Our target is an N-acetyltransferase of the GNAT family, enzymes that typically transfer an acetyl group from acetyl-CoA to a substrate. The site in question spans a short helical stretch, the face of several strands and the adjoining loops.

Here is the target's sequence: MAGENASGSGRDERDGDNRASDERDGPDPRVRPGRTADADRIRELQSHLRQPSPDLLEYGLAVGAAQVSVADGRVVGYLLPVDAPNRPGVHVAELVVAPAFRREGRARGLLRAAIADADGPVTLQAHPDNDAALALYESLGFEVVERRPDAYADGDALVLRLG

And here is the starting binder, a nanobody of 116 residues: EVQLVESGGGLVQAGGSLGLSCSASGLLIFIYDMGWYRQAPGKQREFVARISSSGSVTYADTVKGRFTISRDNAKNTVYLQMNSLKPEDTAVYYCSSEDFGSEEYWGQGTLVTVSS

A model of the two together, with the target as the first chain:
Amino acid sequence: MAGENASGSGRDERDGDNRASDERDGPDPRVRPGRTADADRIRELQSHLRQPSPDLLEYGLAVGAAQVSVADGRVVGYLLPVDAPNRPGVHVAELVVAPAFRREGRARGLLRAAIADADGPVTLQAHPDNDAALALYESLGFEVVERRPDAYADGDALVLRLG
Amino acid sequence: EVQLVESGGGLVQAGGSLGLSCSASGLLIFIYDMGWYRQAPGKQREFVARISSSGSVTYADTVKGRFTISRDNAKNTVYLQMNSLKPEDTAVYYCSSEDFGSEEYWGQGTLVTVSS
Repeated sequence: MAGENASGSGRDERDGDNRASDERDGPDPRVRPGRTADADRIRELQSHLRQPSPDLLEYGLAVGAAQVSVADGRVVGYLLPVDAPNRPGVHVAELVVAPAFRREGRARGLLRAAIADADGPVTLQAHPDNDAALALYESLGFEVVERRPDAYADGDALVLRLG
Repeated sequence: EVQLVESGGGLVQAGGSLGLSCSASGLLIFIYDMGWYRQAPGKQREFVARISSSGSVTYADTVKGRFTISRDNAKNTVYLQMNSLKPEDTAVYYCSSEDFGSEEYWGQGTLVTVSS
């Protein structure tokens, strides 16, 4: 199973749409495909992950699958998917939003872009103590399907799946 | 098609060393968790070692300090260096990968026999 997700963005407002918040859950205009020119900035963001995978970044940009979240022309978050080798489906190997830009729905926007592009189930891995990320994933319909012992340096990982 | 092919098995004296290789095709080993398992005659397959996509390693207690898992991403190959071998290490050794928690891929195995 691929690397970890260490985003803290899952604690942003999760209220329903009957408050003053936006009723639409369409594409996030702050999200775009990643480009090779984003590589250095994404490498900086990888430092926020428990177990970053530098080789995976190079791979993900080369195949054109990465998504980025942009603020004022600057990449402030990214998602790095990998395809299943013999079947439809996508694994979200890395998902990061810079700390100063958390709680703005950016991780949700990145995830929704990956889900919209997927041609099958979407999976990801999370640390059991990352309550914010787990809450975000649950709100999008992900369910825990596996607990992998010692998948992180500091303990177990949960594998979650949508679809 | 994913294929995992083990090599390097053979007969070795107790106390000796042996290096196993697992060549992968149809997947890139740095994306998935890769592992070694073994099965002695009449026993269930048991975990030996795992290297995660990020490079973190985990070992079964019975092999810690004696076995080392590693990988060479350029050769798409995973290794198991086995030192201080004991007759109890005699088994068929299998290379494995796990595809997003959904599927497991297995090689056909390579026999390691440790004579006393």

Numbering runs sequentially along each chain, with no antibody scheme. Every structure and outcome you will meet is a model's prediction, untested by experiment. Each trial alters the best design so far, the incumbent, and is judged against it. Substitutions are always in the binder.

We begin with D33E/S102N, in CDR1 and CDR3, and the predicted effect on binding is neutral. One substitution lengthens an acid and the other enlarges a polar side chain. Neither this variant nor the starting design is placed reliably on the target, so we have no contacts to interpret.

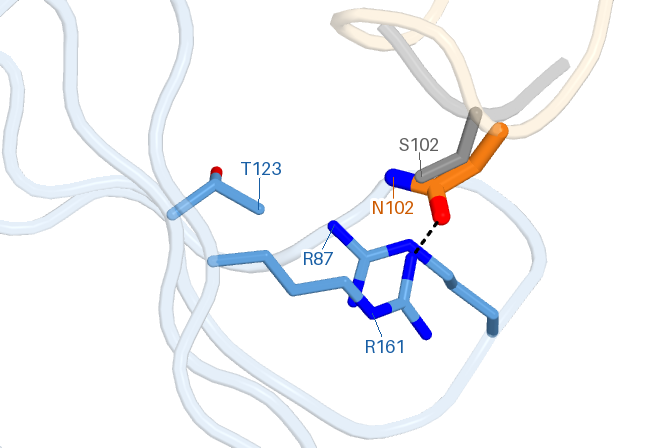
S102N is shown with target R87, T123 and R161, with old side chains gray, new ones orange and target residues blue in all close-ups. Throughout, dashed lines are the polar contacts of just the one model drawn; the description keeps to bonds found in a majority of the models.

For F100A/E104Q, both in CDR3, the computed call is unfavorable. The loop gives up an aromatic ring and a negative charge, but with the placement still uncertain we cannot say which matters.

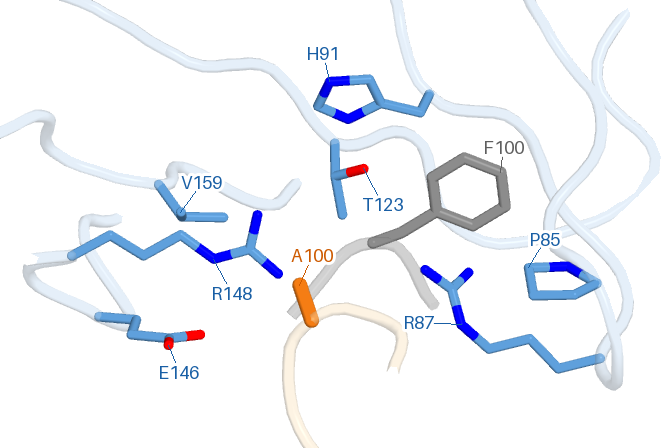
F100A is shown with target residues including H91, R148 and V159.

Bearing Y32S/Y105W, the binder is predicted to bind less strongly. CDR1 loses a ring while CDR3 gains a larger one. Again there is no dependable structure to explain the result.

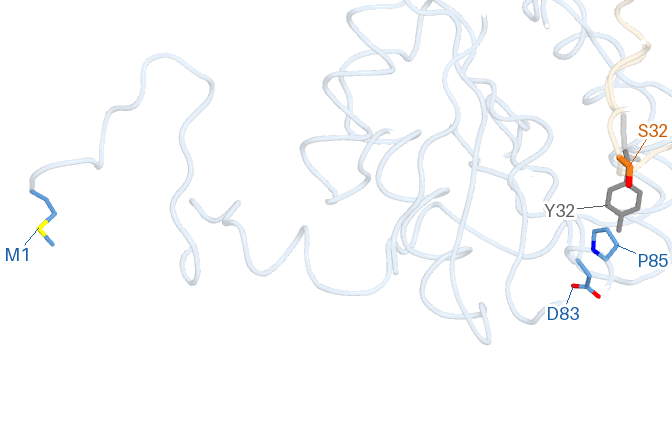
Y32S is shown with target M1, D83 and P85.

Swapping in S52I, in CDR2, is expected to make a stronger binder. The nanobody now settles into a definite position, with I52 just grazing target Q51 and A151. A branched hydrophobic side chain may help shape the loop, since such light contact hardly explains the gain. S52I enters the incumbent.

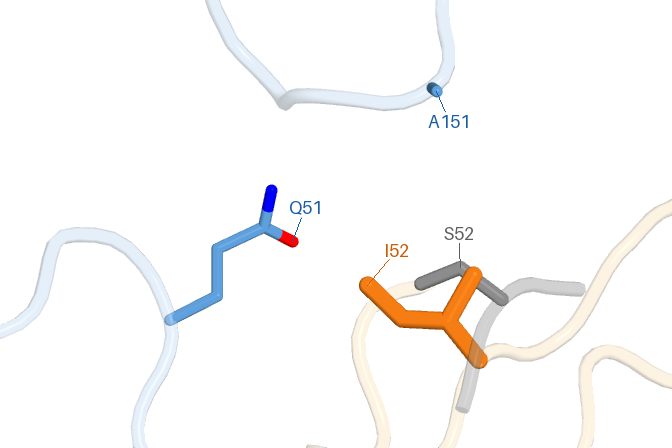
S52I is shown with target Q51 and A151.

E98K, in CDR3, produces equivalent binding in the model. The glutamate forms a salt bridge with target R148 but sits near target E146, a like charge. Lysine reverses the arrangement, pairing with E146 and lying near R148, while binder S102 gains a hydrogen bond to E146. Either charge meets one friend and one foe, which plausibly explains the tie. The incumbent stays.

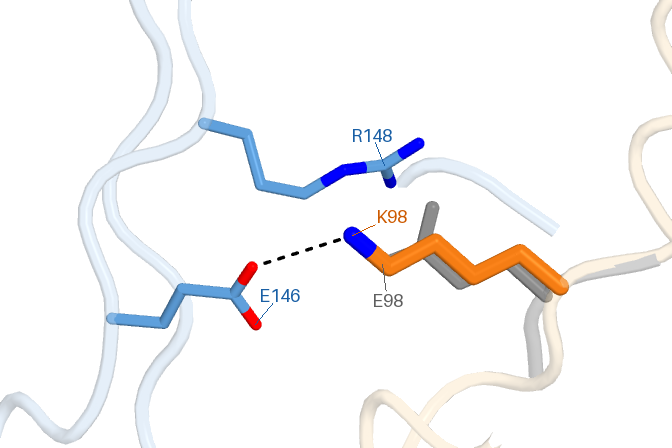
E98K is shown with target E146 and R148.

With L28P, the prediction is weakened binding. This CDR1 leucine rests against Y59 on the target's helix, and with proline the complex loses its reliable placement. Proline both shortens the hydrophobic reach and constrains the backbone, and either could be responsible.

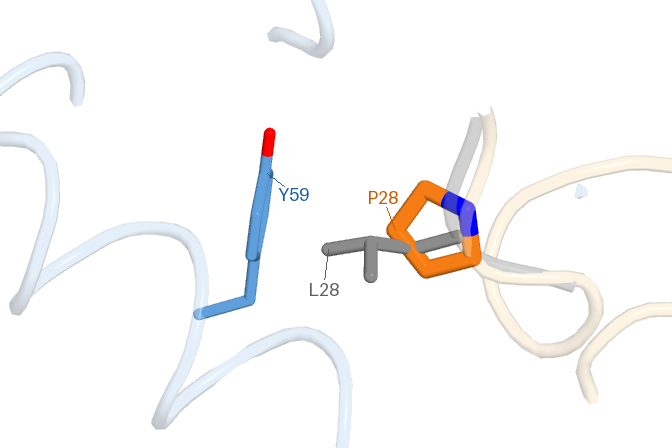
L28P is shown with target Y59.

The predicted effect of I31A/F100N is a large reduction in binding. In the incumbent, I31 of CDR1 lies against target Y59 and V82, and F100 of CDR3 against target H91. Two hydrophobic contacts are altered at once, and the variant finds no convincing position.

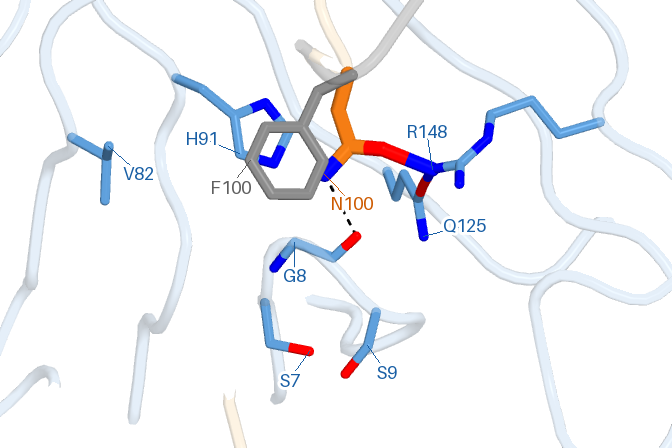
F100N is shown with target residues including V82, H91, Q125 and R148.

For S56D/G101F, the computed call is favorable. In CDR2, a serine that only brushes target Q51 becomes an aspartate that hydrogen-bonds to it. In CDR3, a glycine without a steady partner becomes a phenylalanine nestled against target A84, R87 and T123. Binder R71 gains a salt bridge to target D55, although binder E98 loses its bridge to target R148. Filling vacant space with a ring is an attractive explanation, but the credit belongs to the pair, and both are carried forward.

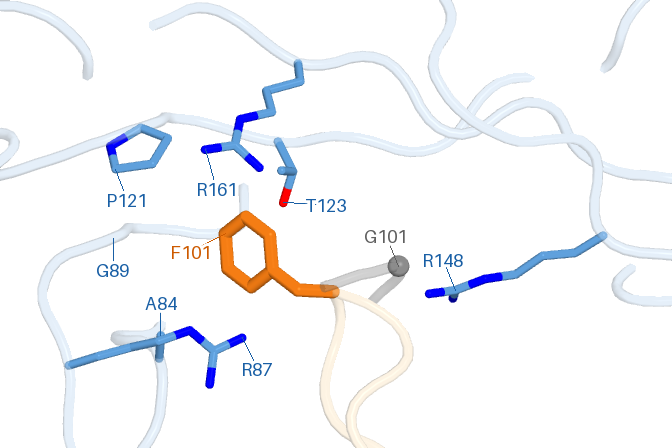
G101F is shown with target residues including A84, R87, G89 and T123.

Bearing S54N/F101Q, the binder is predicted to bind far less strongly. Position 54, in CDR2, touches target Q51 with either side chain, though neighboring binder I52 loses that contact. Glutamine at 101 trades the ring's broad packing for a hydrogen bond to target R87. That suggests this patch prefers nonpolar bulk, although S54N may share the blame.

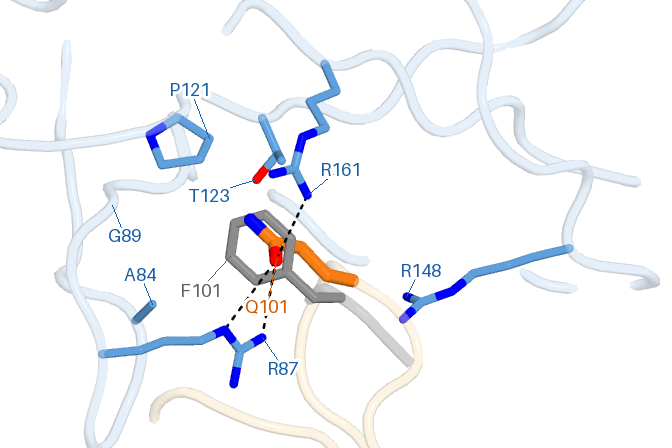
F101Q is shown with target residues including A84, R87, G89 and T123.

Swapping in I31A alone is expected to make a stronger binder. Alanine gives up target Y59 but keeps V82, which binder Y32 now reaches while binder F100 lets go of it. Perhaps the smaller side chain lets CDR1 sit more comfortably. This also casts suspicion on F100N in the earlier pairing, though the background has since changed. I31A joins the incumbent.

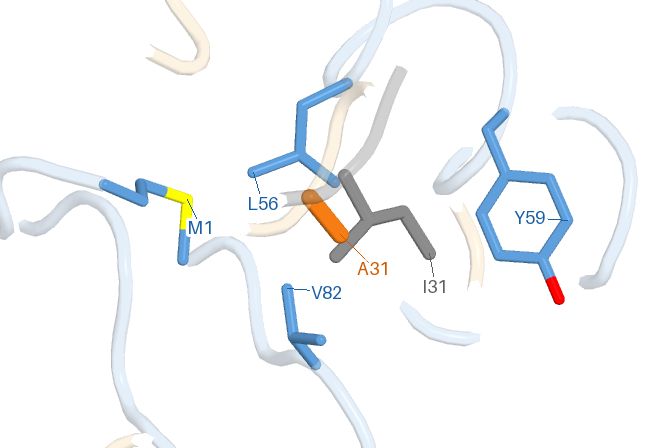
I31A is shown with target M1, L56, Y59 and V82.

L27Y, in CDR1, produces looser binding in the model. Leucine and tyrosine both lean on target P85. Elsewhere CDR3 picks up contacts, while binder S53 loses target M1. These changes offer no clear reason for the decline.

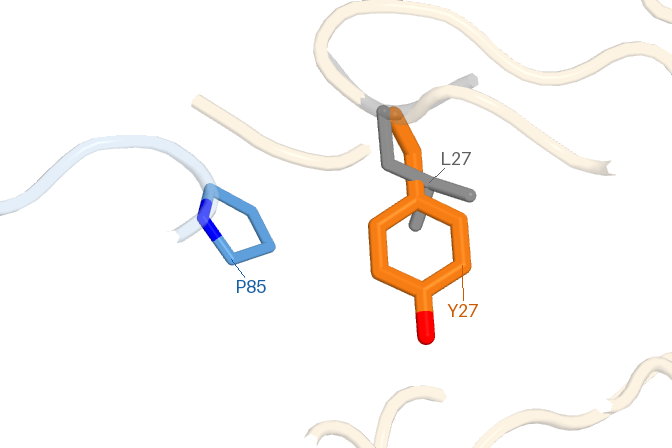
L27Y is shown with target P85.

With D33F/F100V, the prediction is greatly weakened binding. Binder D33 hydrogen-bonds to the backbone of target M1, which a phenylalanine side chain cannot do. Binder F100 contacts target M1 and H91, and valine has much less reach. With both changed, the model no longer places the nanobody confidently.

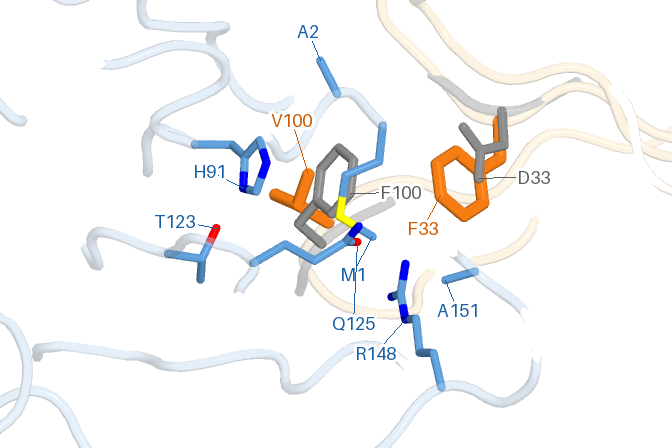
D33F and F100V are shown with target residues including M1, H91 and R148.

The predicted effect of D99W, in CDR3, is a large reduction in binding. The aspartate touches target P85, forms a salt bridge with R87 and makes a backbone hydrogen bond to R148. Tryptophan spreads over target D83, A84, P85 and H91 but makes neither polar link. Even new salt bridges from binder D33 and E103 do not compensate, so a small acid seems to suit this spot better than bulk.

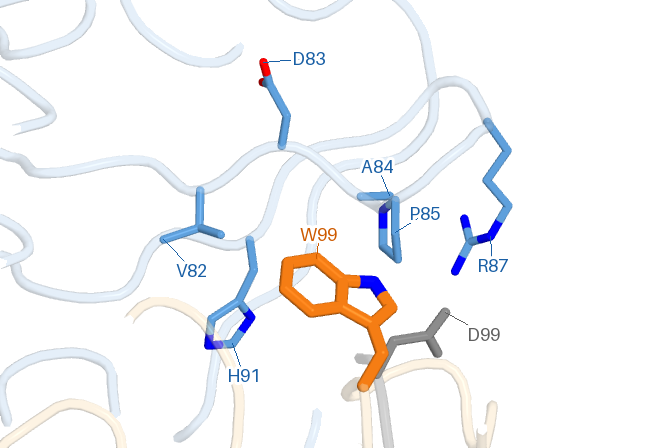
D99W is shown with target residues including D83, A84, P85, R87 and H91.

For I52R/S102G, the computed call is unfavorable. Arginine leaves target Q51 for A151, and its neighbor, binder S53, loses its hydrogen bonds to the target's own S53. Position 102 merely swaps a faint touch on target E146 for one on R87. The disturbance to CDR2 looks the likelier cause, though it is not isolated.

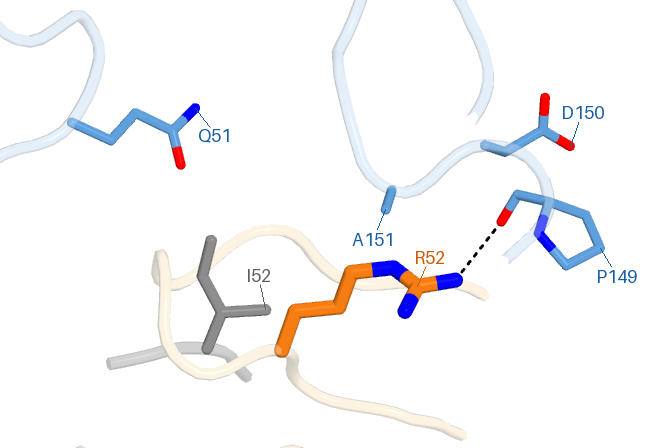
I52R is shown with target Q51, P149, D150 and A151.

Bearing S102H/Y105M, both in CDR3, the binder is predicted to bind far less strongly. Histidine adds hydrogen bonds to target E146 and R148, where serine hardly made contact. But methionine, resting on target P85, cannot replace the tyrosine's hydrogen bond to R87, and binder D99 loses its backbone bond to target R148. The new bonds may come at the expense of more useful ones.

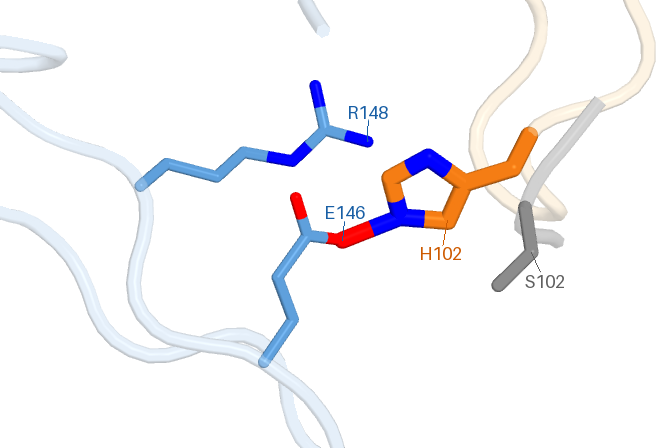
S102H is shown with target E146 and R148.

Swapping in Y32A/I52R is expected to make a much weaker binder. The tyrosine covers target V82 and P85 and hydrogen-bonds to the backbone of D83, whereas alanine holds nothing steadily. Arginine reaches target A151 and the backbone of P149 and D150, and the whole nanobody shifts. As in the other I52R variant, binder S53 loses its hydrogen bonds, which suggests that arginine pulls CDR2 out of place.

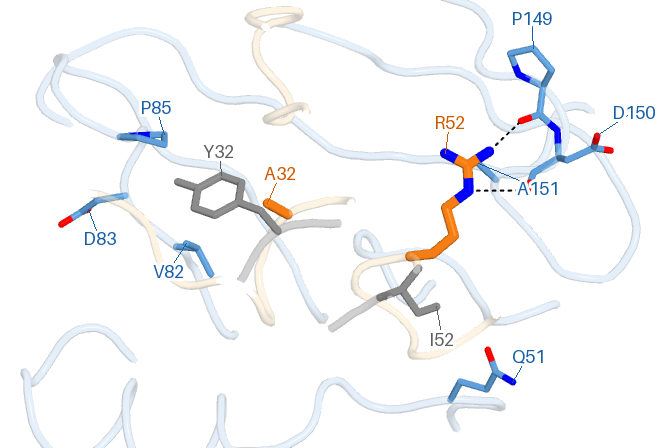
Y32A and I52R are shown with target Q51, V82, D83, P85, P149, D150 and A151.

T58D, in CDR2, produces equivalent binding in the model. Neither side chain has a lasting target contact, so the tie is unsurprising, although binder F100 slips off target M1. The incumbent stays.

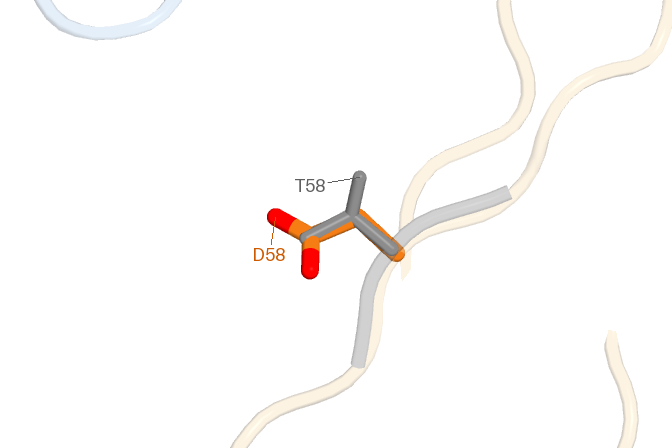
T58D is shown with no target residue close enough to draw.

With I29V/E98K, the prediction is improved binding. Position 29, in CDR1, has no steady target contact before or after. Lysine again exchanges a salt bridge to target R148 for one to E146, and this time it still lies against R148. Binder F100 gains target R148 and V159, and binder F101 gains H91. Since E98K alone was neutral on an earlier incumbent, the benefit could come from I29V, the changed background or the combination. Both substitutions are kept.

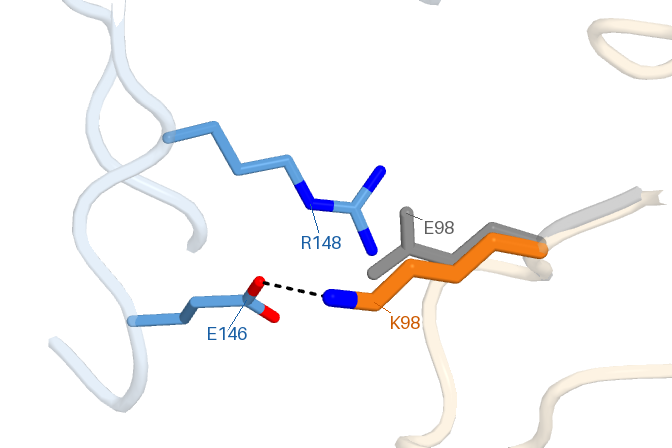
E98K is shown with target E146 and R148.

That gives us the overall best design, carrying I29V/I31A/S52I/S56D/E98K/G101F. It is predicted to bind far better than the start, with a confidently modelled interface.

Here is its sequence: EVQLVESGGGLVQAGGSLGLSCSASGLLVFAYDMGWYRQAPGKQREFVARIISSGDVTYADTVKGRFTISRDNAKNTVYLQMNSLKPEDTAVYYCSSKDFFSEEYWGQGTLVTVSS

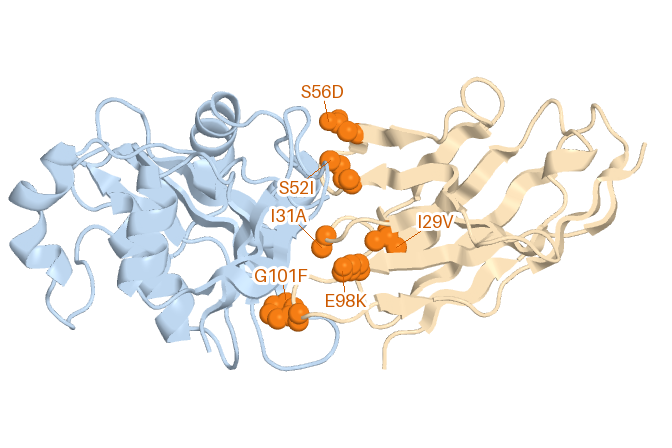
The final complex is shown with the target pale blue, the binder pale orange and side chains that differ from the start as orange spheres.

So what does this target want? In CDR3, the predictions favor an acid at binder position 99 to meet target R87, followed by two aromatic rings. F100 covers target H91, R148 and V159, and F101 occupies the patch around target A84, R87, G89 and T123. Either charge is tolerated at binder position 98, between target E146 and R148.

In CDR1, they favor hydrophobic side chains, with L27 on target P85, and L28 and the untested F30 on target Y59. Beside these sit a small residue at 31, a tyrosine at 32 over target V82 and P85, and D33 bonding to the backbone of target M1. In CDR2, they favor isoleucine at 52 and aspartate at 56, both meeting target Q51, with binder S53 keeping its hydrogen bonds.

The predictions argue against proline at binder position 28, tyrosine at 27 and tryptophan at 99. More tentatively, because these substitutions only came in pairs, they discourage arginine at 52 and removing the rings at 32, 100 or 101. And extra contacts alone are a poor guide, since several variants gain them and are still predicted to bind more weakly.